Q: The target is ketopantoate hydroxymethyltransferase from Paenibacillus, possibly one domain of it: MISSILLQEMAQHVNRRIAKVVLNHSVEITDFQIKDVSEQEVLMEYIIPAGAAETVTLIELQDEAGTVLTSNPVFIPLTTDTLIKHSIAIKEVA

The starting antibody Fv, numbered sequentially along each chain, is: VH: QVQLVQSGAEVKKPGSSVKVSCKASGGTFSGDVISWVRQAPGQGLEWMGGIIPIFDAANYAQKFQGRVTITADESTSTAYMELSSLRSEDTAVYYCARADEGLSYSYFDVWGQGTTVTVSS VL: QSVLTQPPSVSEAPRQRVTISCSGSSSNIGRIDVNWYQQLPGKAPKLLIYYNDQRASGVSDRFSGSKSGTSASLAISGLQSEDEADYYCAAWDISSIAEVFGGGTQLTVL

Folding the sequences together gives this model.
């Protein structure tokens, strides 16, 4: 079994690599309210401003160079500023 | 453990509507995505749409836009799909399916048992 | 007519290996993870593989998934009679803002 220490180190690496949120392939968010590691999870919070799009249909996490690290299909109408709580858990798969 | 329990079979006439329920037990309902998928006899799976209950945000496949309404009731942890202007081609088994908490359309890890809707004249 | 293309049927002898293909496009499999569902006769679909290659809880390691470019593949080794089912690939399609399924593959173990 992979130790919890190593899984936490993997989460820290993932956290360091994530640089931005990209919405609908176009709108970038680089300001995170929270971007941290707790145990084996990367915990992120960020605000999508009202008016960034009519509806968010895709949320990508990217590195600084624009490499897509995660892709999350969504359907979020932006009638108000919207706080997103986004987590990534690092797990051993048997 | 999360379960999805659907309402019983329906026999309907052409031109009428049907409303199928999907009650979730276990897990967190509000941040899940509840999708509706149908399967006509001898045919494949067809996604109709889904809803994220916390945003009250329904998304519909283009084919069903204007005929389908998907809603959710957080207080009872129940999603609903209503299909109007029924035709014989709408005869199918209707499934609800859940993507786990994360506000994201992803894989469907839990499926309801299915609701058979028969449209006959 | 399905957005994702699967062979309608495959067959293979017991204890052998079979592969089921799934072909899509850059708006789905090329950008979004592929999932696989098993549907036993008369039953609801059941999650088999998610995120291209991750087995769902309780799924035998005889099942494996892979993805390359705009195509995905499900492999089943050590075929058993209880593997006879319909298998569906699925992915989100970014341009239609919808989940899309393959047409399904009927597996027969001869």
């Amino acid at each position: 079994m992979i130790s919890s220490i190593l899984l936490q180190e993997m989460a820290q690496h993932v956290n360091r690599r994530i640089a931005k949120v990209v919405l609908n392939h176009s709108v970038e968010i680089t300001d995170f309210q929270i971007k941290d590691v707790s145990e084996q999870e990367v915990l992120m919070e960020y605000i999508i401003p009202a008016g960034a799009a009519e509806t968010v249909t895709l949320i990508e996490l990217q590195d600084e160079a624009g490499t897509v690290l995660t892709s999350n299909p969504v359907f979020i109408p932006l009638t108000t500023d919207t706080l997103i709580k986004h987590s990534i858990a690092i797990k051993e798969v048997a | 453990q999360v379960q999805l329990v659907q309402s019983g079979a329906e026999v309907k006439k052409p031109g009428s509507s049907v409303k199928v329920s999907c009650k979730a037990s276990g897990g967190t309902f509000s941040g899940d995505v509840i999708s509706w998928v149908r399967q006509a006899p001898g045919q494949g799976l067809e996604w109709m749409g889904g809803i994220i209950p916390i945003f009250d945000a329904a998304n519909y496949a283009q084919k069903f836009q204007g005929r389908v309404t998907i809603t959710a009731d957080e207080s009872t942890s129940t999603a609903y799909m209503e299909l109007s202007s029924l035709r014989s081609e709408d005869t199918a088994v209707y499934y609800c399916a859940r993507a786990d908490e994360g506000l994201s359309y992803s894989y469907f890890d839990v499926w309801g048992q299915g609701t058979t809707v028969t449209v006959s004249s | 007519q399905s957005v994702l293309t699967q062979p309608p049927s495959v067959s293979e002898a017991p204890r052998q290996r079979v592969t089921i293909s799934c072909s899509g496009s850059s708006s789905n499999i090329g950008r979004i993870d592929v999932n696989w569902y098993q549907q036993l006769p008369g039953k609801a679909p059941k999650l088999l593989i998610y995120y291209n290659d991750q087995r769902a809880s309780g799924v035998s390691d005889r099942f494996s998934g892979s993805k390359s470019g705009t195509s995905a593949s499900l492999a089943i080794s050590g075929l058993q009679s209880e593997d006879e089912a319909d298998y569906y690939c699925a992915a989100w399609d970014i341009s239609s803002i919808a989940e899309v399924f393959g047409g399904g593959t009927q597996l027969t173990v001869l």

Every effect on binding here is a prediction drawn from computed structures, not a measurement.

If you tried light I32L, what outcome would you anticipate?

A: A predicted improvement, so it is carried forward. In CDR-L1, isoleucine only grazes target L58, S71 and P73, whereas leucine packs against P73. Branching farther from the backbone may suit the proline ring, although neighbouring light R31 stops packing on target H25.

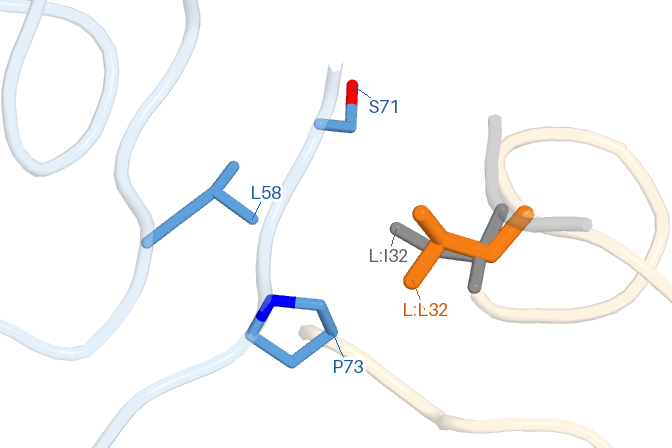
Light I32L near target L58, S71 and P73, with the old side chain gray, the new one orange and target residues blue. Only one of the repeated predictions is pictured each time, with dashes for its possible hydrogen bonds; the description keeps to bonds found in a majority of the models.

Q: Would light W92I outcompete the running best?

A: No, it is predicted to lose badly. This CDR-L3 tryptophan rests against target P73, and with isoleucine no reliable binding pose emerges. Proline stacks well on aromatic faces, which isoleucine lacks.

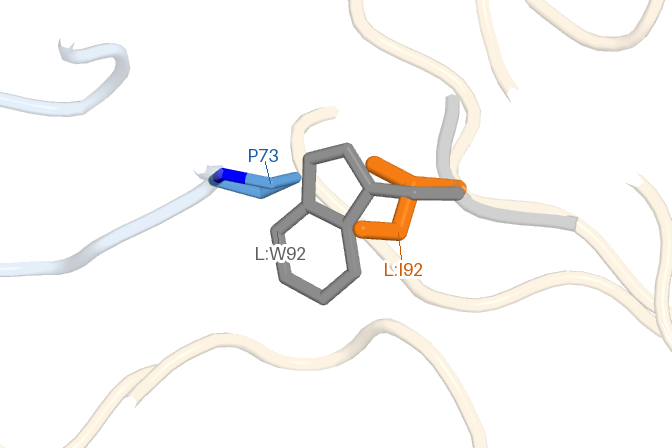
Light W92I beside target P73, overlaid on the earlier pose.

Q: Do heavy N59R, heavy Y105L and light R31P together compromise binding?

A: Yes, severely in the prediction, leaving the pose uncertain. Beforehand, heavy N59 packs on target F75, and light R31 hydrogen-bonds to target H25. Heavy Y105 lies against target P73 and V74, with a backbone-to-backbone hydrogen bond to P73. With all three changed, none can be singled out.

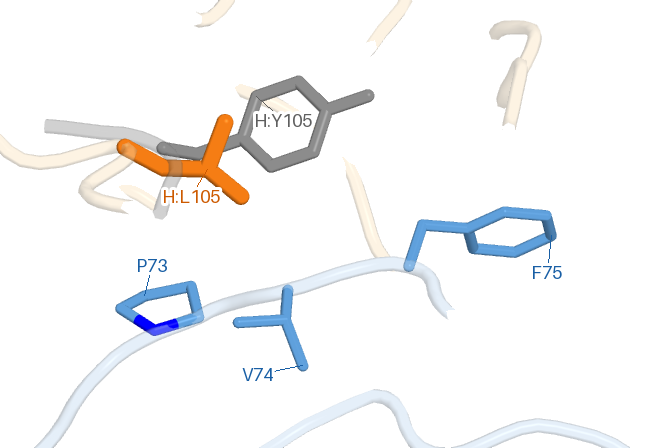
Heavy Y105L near target P73, V74 and F75, overlaid on the earlier pose.

Q: What would you anticipate from light R31Y?

A: Better predicted binding, and it joins the running best. Arginine hydrogen-bonds to target H25, while tyrosine packs against that histidine and hydrogen-bonds to target E60. A ring tipped with a hydroxyl seems able to serve both residues.

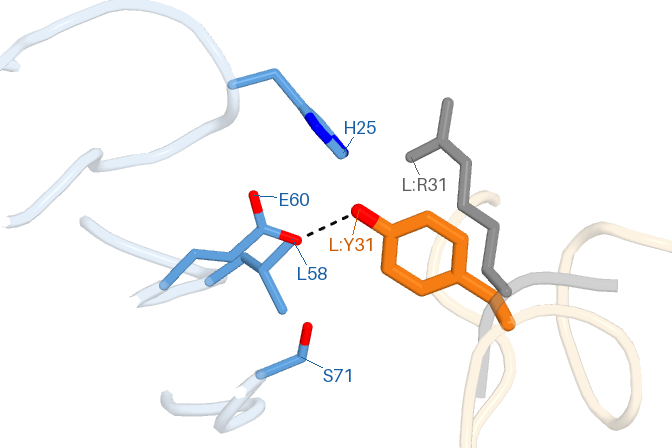
Light R31Y near target H25, L58, E60 and S71.

Q: Would heavy N59Y outcompete the running best?

A: No, it is expected to fall far behind. The CDR-H2 asparagine sits against target F75, and tyrosine yields no dependable pose. Pairing aromatic rings is often favorable, but there may be too little room here.

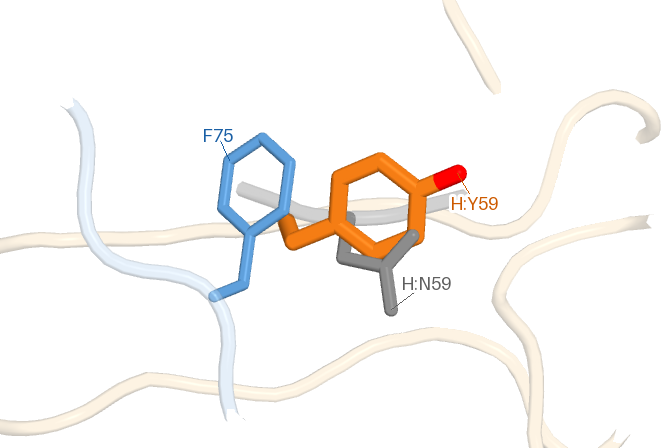
Heavy N59Y beside target F75.

Q: Does light Y31W compromise binding?

A: Yes, predicted binding declines. Tryptophan still packs on target H25 but loses the hydrogen bond to target E60, suggesting that its ring nitrogen cannot stand in for the hydroxyl.

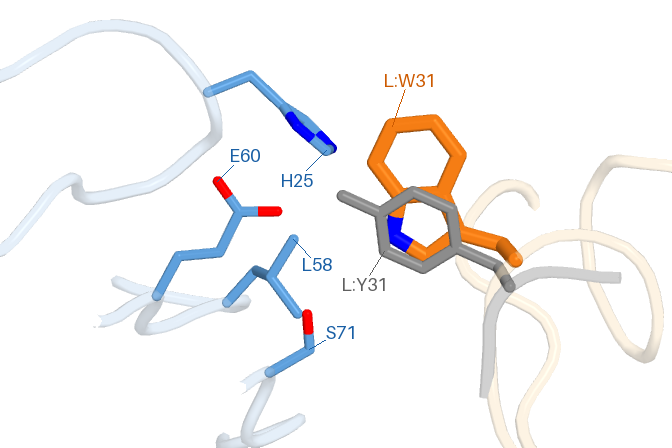
Light Y31W near target H25, L58, E60 and S71.

Q: If you tried heavy A57V, what would you expect?

A: A large predicted decline. This CDR-H2 alanine touches target P77, and valine reaches both P77 and F75. Heavy F55 also gains contact with target P77, and heavy Y105 with target F75. These added contacts don't explain the loss, though a branched side chain might strain a tight spot.

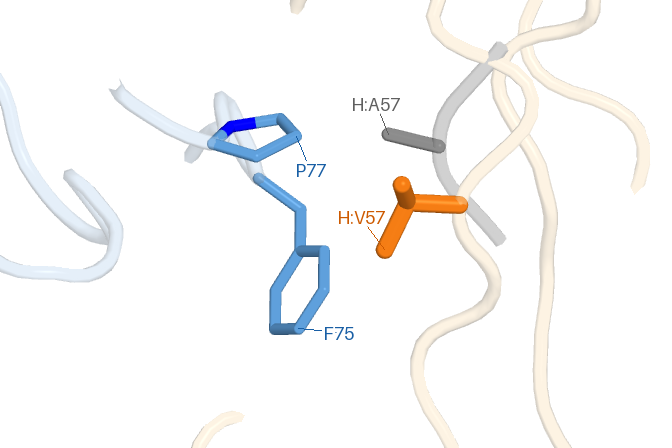
Heavy A57V near target F75 and P77.

Q: Would light Y31L beat the running best?

A: No, it would plausibly lose. Tyrosine engages target H25 and E60, while leucine makes no lasting contact with the target. It is shorter, and its side chain cannot hydrogen-bond.

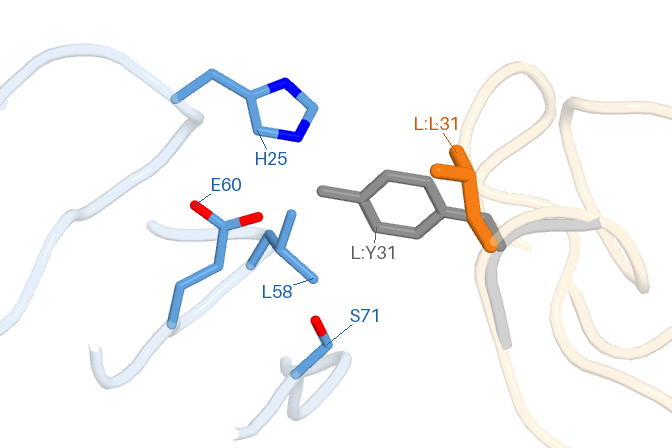
Light Y31L near target H25, L58, E60 and S71.

Q: Does light W92Q compromise binding?

A: Yes, heavily, according to the modelling. Once glutamine replaces the ring lying on target P73, no convincing pose remains. Both a polar and an aliphatic replacement fare badly, which points to a need for tryptophan's broad, flat surface.

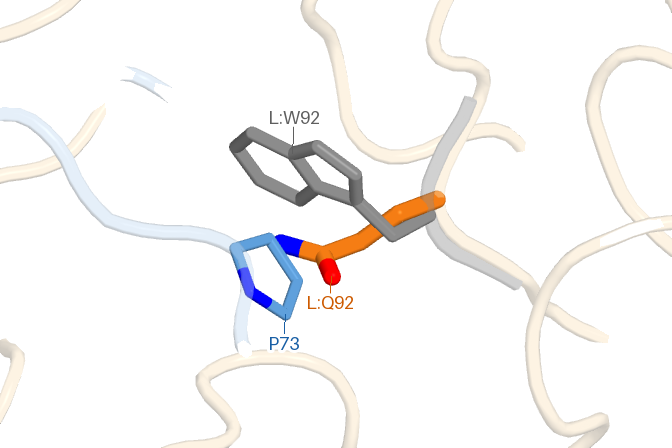
Light W92Q beside target P73, overlaid on the earlier pose.

Q: What outcome would you anticipate for heavy Y105W?

A: A steep predicted drop, with no trustworthy pose. This CDR-H3 tyrosine packs on target P73 and V74 while its backbone bonds to that of P73. Tryptophan has the same backbone groups, so its wider ring may be preventing that close approach.

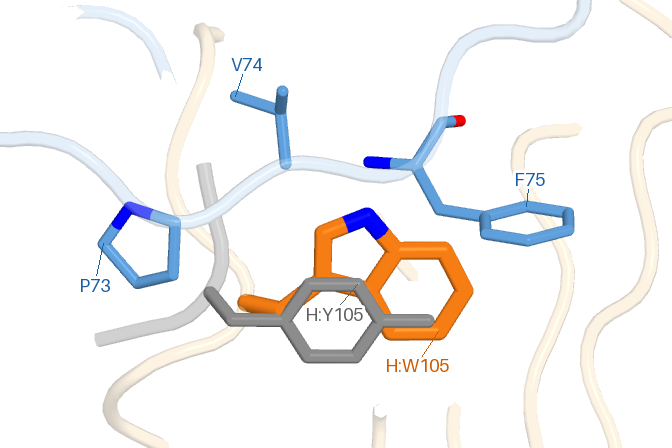
Heavy Y105W near target P73, V74 and F75.

Q: Would light I97R outcompete the running best?

A: No, it is predicted to bind less well. Both side chains pack on target T57 from CDR-L3, so the contacts don't account for the difference. One possibility is the cost of placing a charge there without an acidic partner.

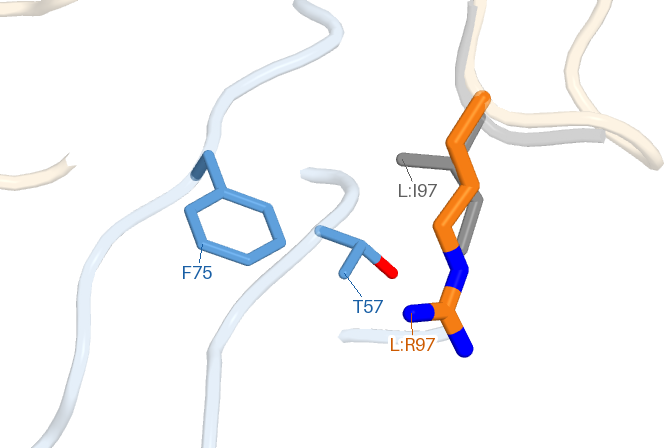
Light I97R near target T57 and F75.

Q: Do heavy F55L, heavy A58F and light Y31F together compromise binding?

A: Yes, the predicted loss is large, and the pose becomes unreliable. In the running best, heavy F55 packs on target I76, heavy A58 brushes target F75, and light Y31 engages target H25 and E60. The mutations remove a ring, add bulk and delete a hydroxyl, and this trial cannot separate their effects.

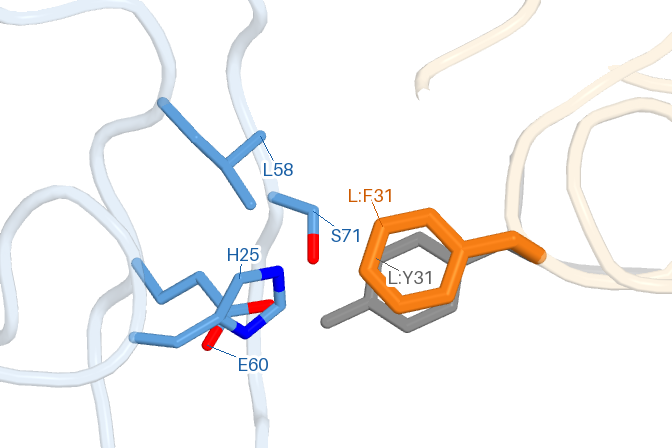
Light Y31F near target H25, L58, E60 and S71, overlaid on the earlier pose.

Q: If you tried light I94L, what would you anticipate?

A: A gain in predicted binding, so it is kept. This CDR-L3 isoleucine only skims target H25 and L58, while leucine settles against L58. The two are equal in size, so shape probably makes the better hydrophobic fit.

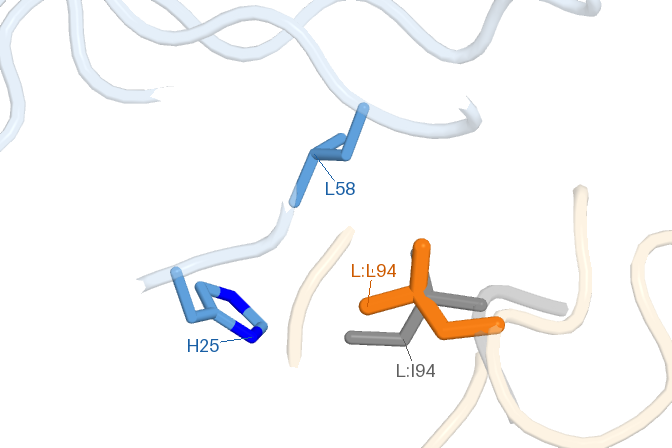
Light I94L near target H25 and L58.

Q: Would a variant with heavy I52N, heavy S106G and light A56P outcompete the running best?

A: Yes, plausibly it would, and all three are carried forward. Heavy I52 lightly touches target F75, whereas the asparagine has no stable target contact. Neither do heavy 106 in CDR-H3 and light 56 in CDR-L2, before or after. The contacts offer no explanation; loop shape might matter, but no single mutation can take the credit.

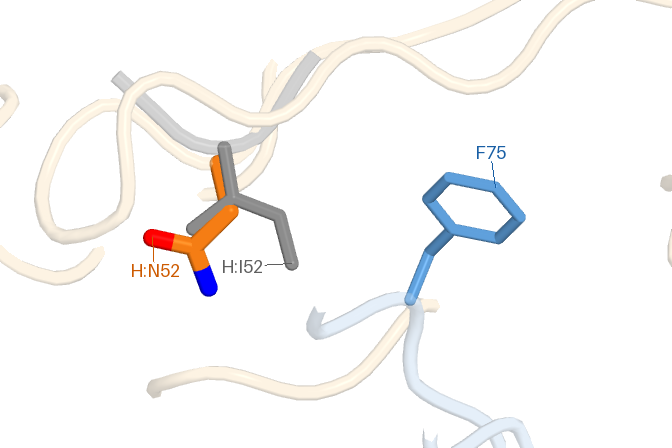
Heavy I52N beside target F75.

Q: Does light Y31F alone compromise binding?

A: Yes, sharply in the prediction. Tyrosine now hydrogen-bonds to both target H25 and E60, and phenylalanine gives no credible pose. Only the hydroxyl is removed, which strongly suggests that it matters.

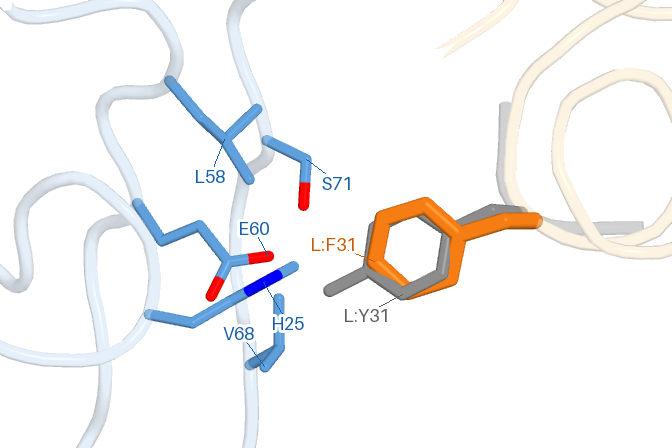
Light Y31F near target H25, L58, E60, V68 and S71, overlaid on the earlier pose.

Q: What would you anticipate from light Y31R?

A: A predicted decline. Arginine keeps a hydrogen bond to target H25 and forms a salt bridge with target E60, so lost partners don't explain it. The stiffer tyrosine may reach both at a lower cost in flexibility and shed water.

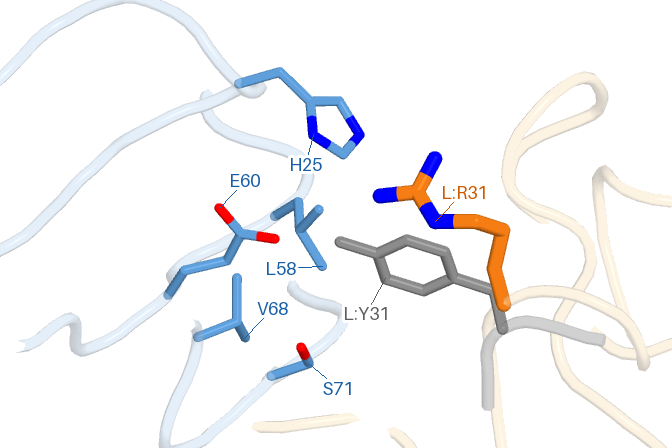
Light Y31R near target H25, L58, E60, V68 and S71.

Q: Which design is best overall?

A: The one carrying light R31Y, I32L, A56P and I94L with heavy I52N and S106G. It is predicted to bind far better than the start, with a confidently modelled interface: VH: QVQLVQSGAEVKKPGSSVKVSCKASGGTFSGDVISWVRQAPGQGLEWMGGINPIFDAANYAQKFQGRVTITADESTSTAYMELSSLRSEDTAVYYCARADEGLSYGYFDVWGQGTTVTVSS VL: QSVLTQPPSVSEAPRQRVTISCSGSSSNIGYLDVNWYQQLPGKAPKLLIYYNDQRPSGVSDRFSGSKSGTSASLAISGLQSEDEADYYCAAWDLSSIAEVFGGGTQLTVL

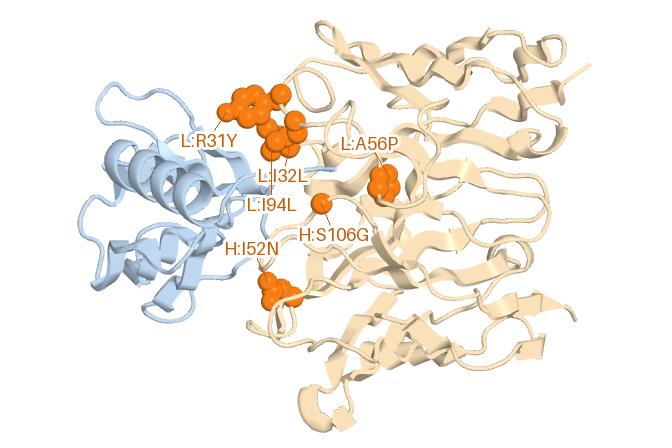
The final complex, with the target pale blue, the binder pale orange and side chains that differ from the start as orange spheres.

Q: What does this target want from a binder?

A: The predictions favor close packing along target N72 to P77, where a strand runs into a loop. Target P73 takes tryptophan at light 92 and tyrosine at heavy 105, which adds a backbone hydrogen bond. Beside them, heavy S104 hydrogen-bonds to target N72 and heavy L103 packs on target V74. Compact heavy N59 and A57 suit target F75 and P77, while heavy F55 covers target I76, T82 and I84.

At target H25 and E60, the favored partner is tyrosine at light 31, whose hydroxyl bonds to both. Leucine is preferred to isoleucine at light 32 and 94, and light I97 supplies nonpolar packing on target T57 and F75.

The predictions argue against enlarging heavy 57, 59 or 105, giving up the ring at light 92 or the hydroxyl at light 31, and putting arginine at light 97. Extra contacts or a salt bridge do not by themselves bring better predicted binding.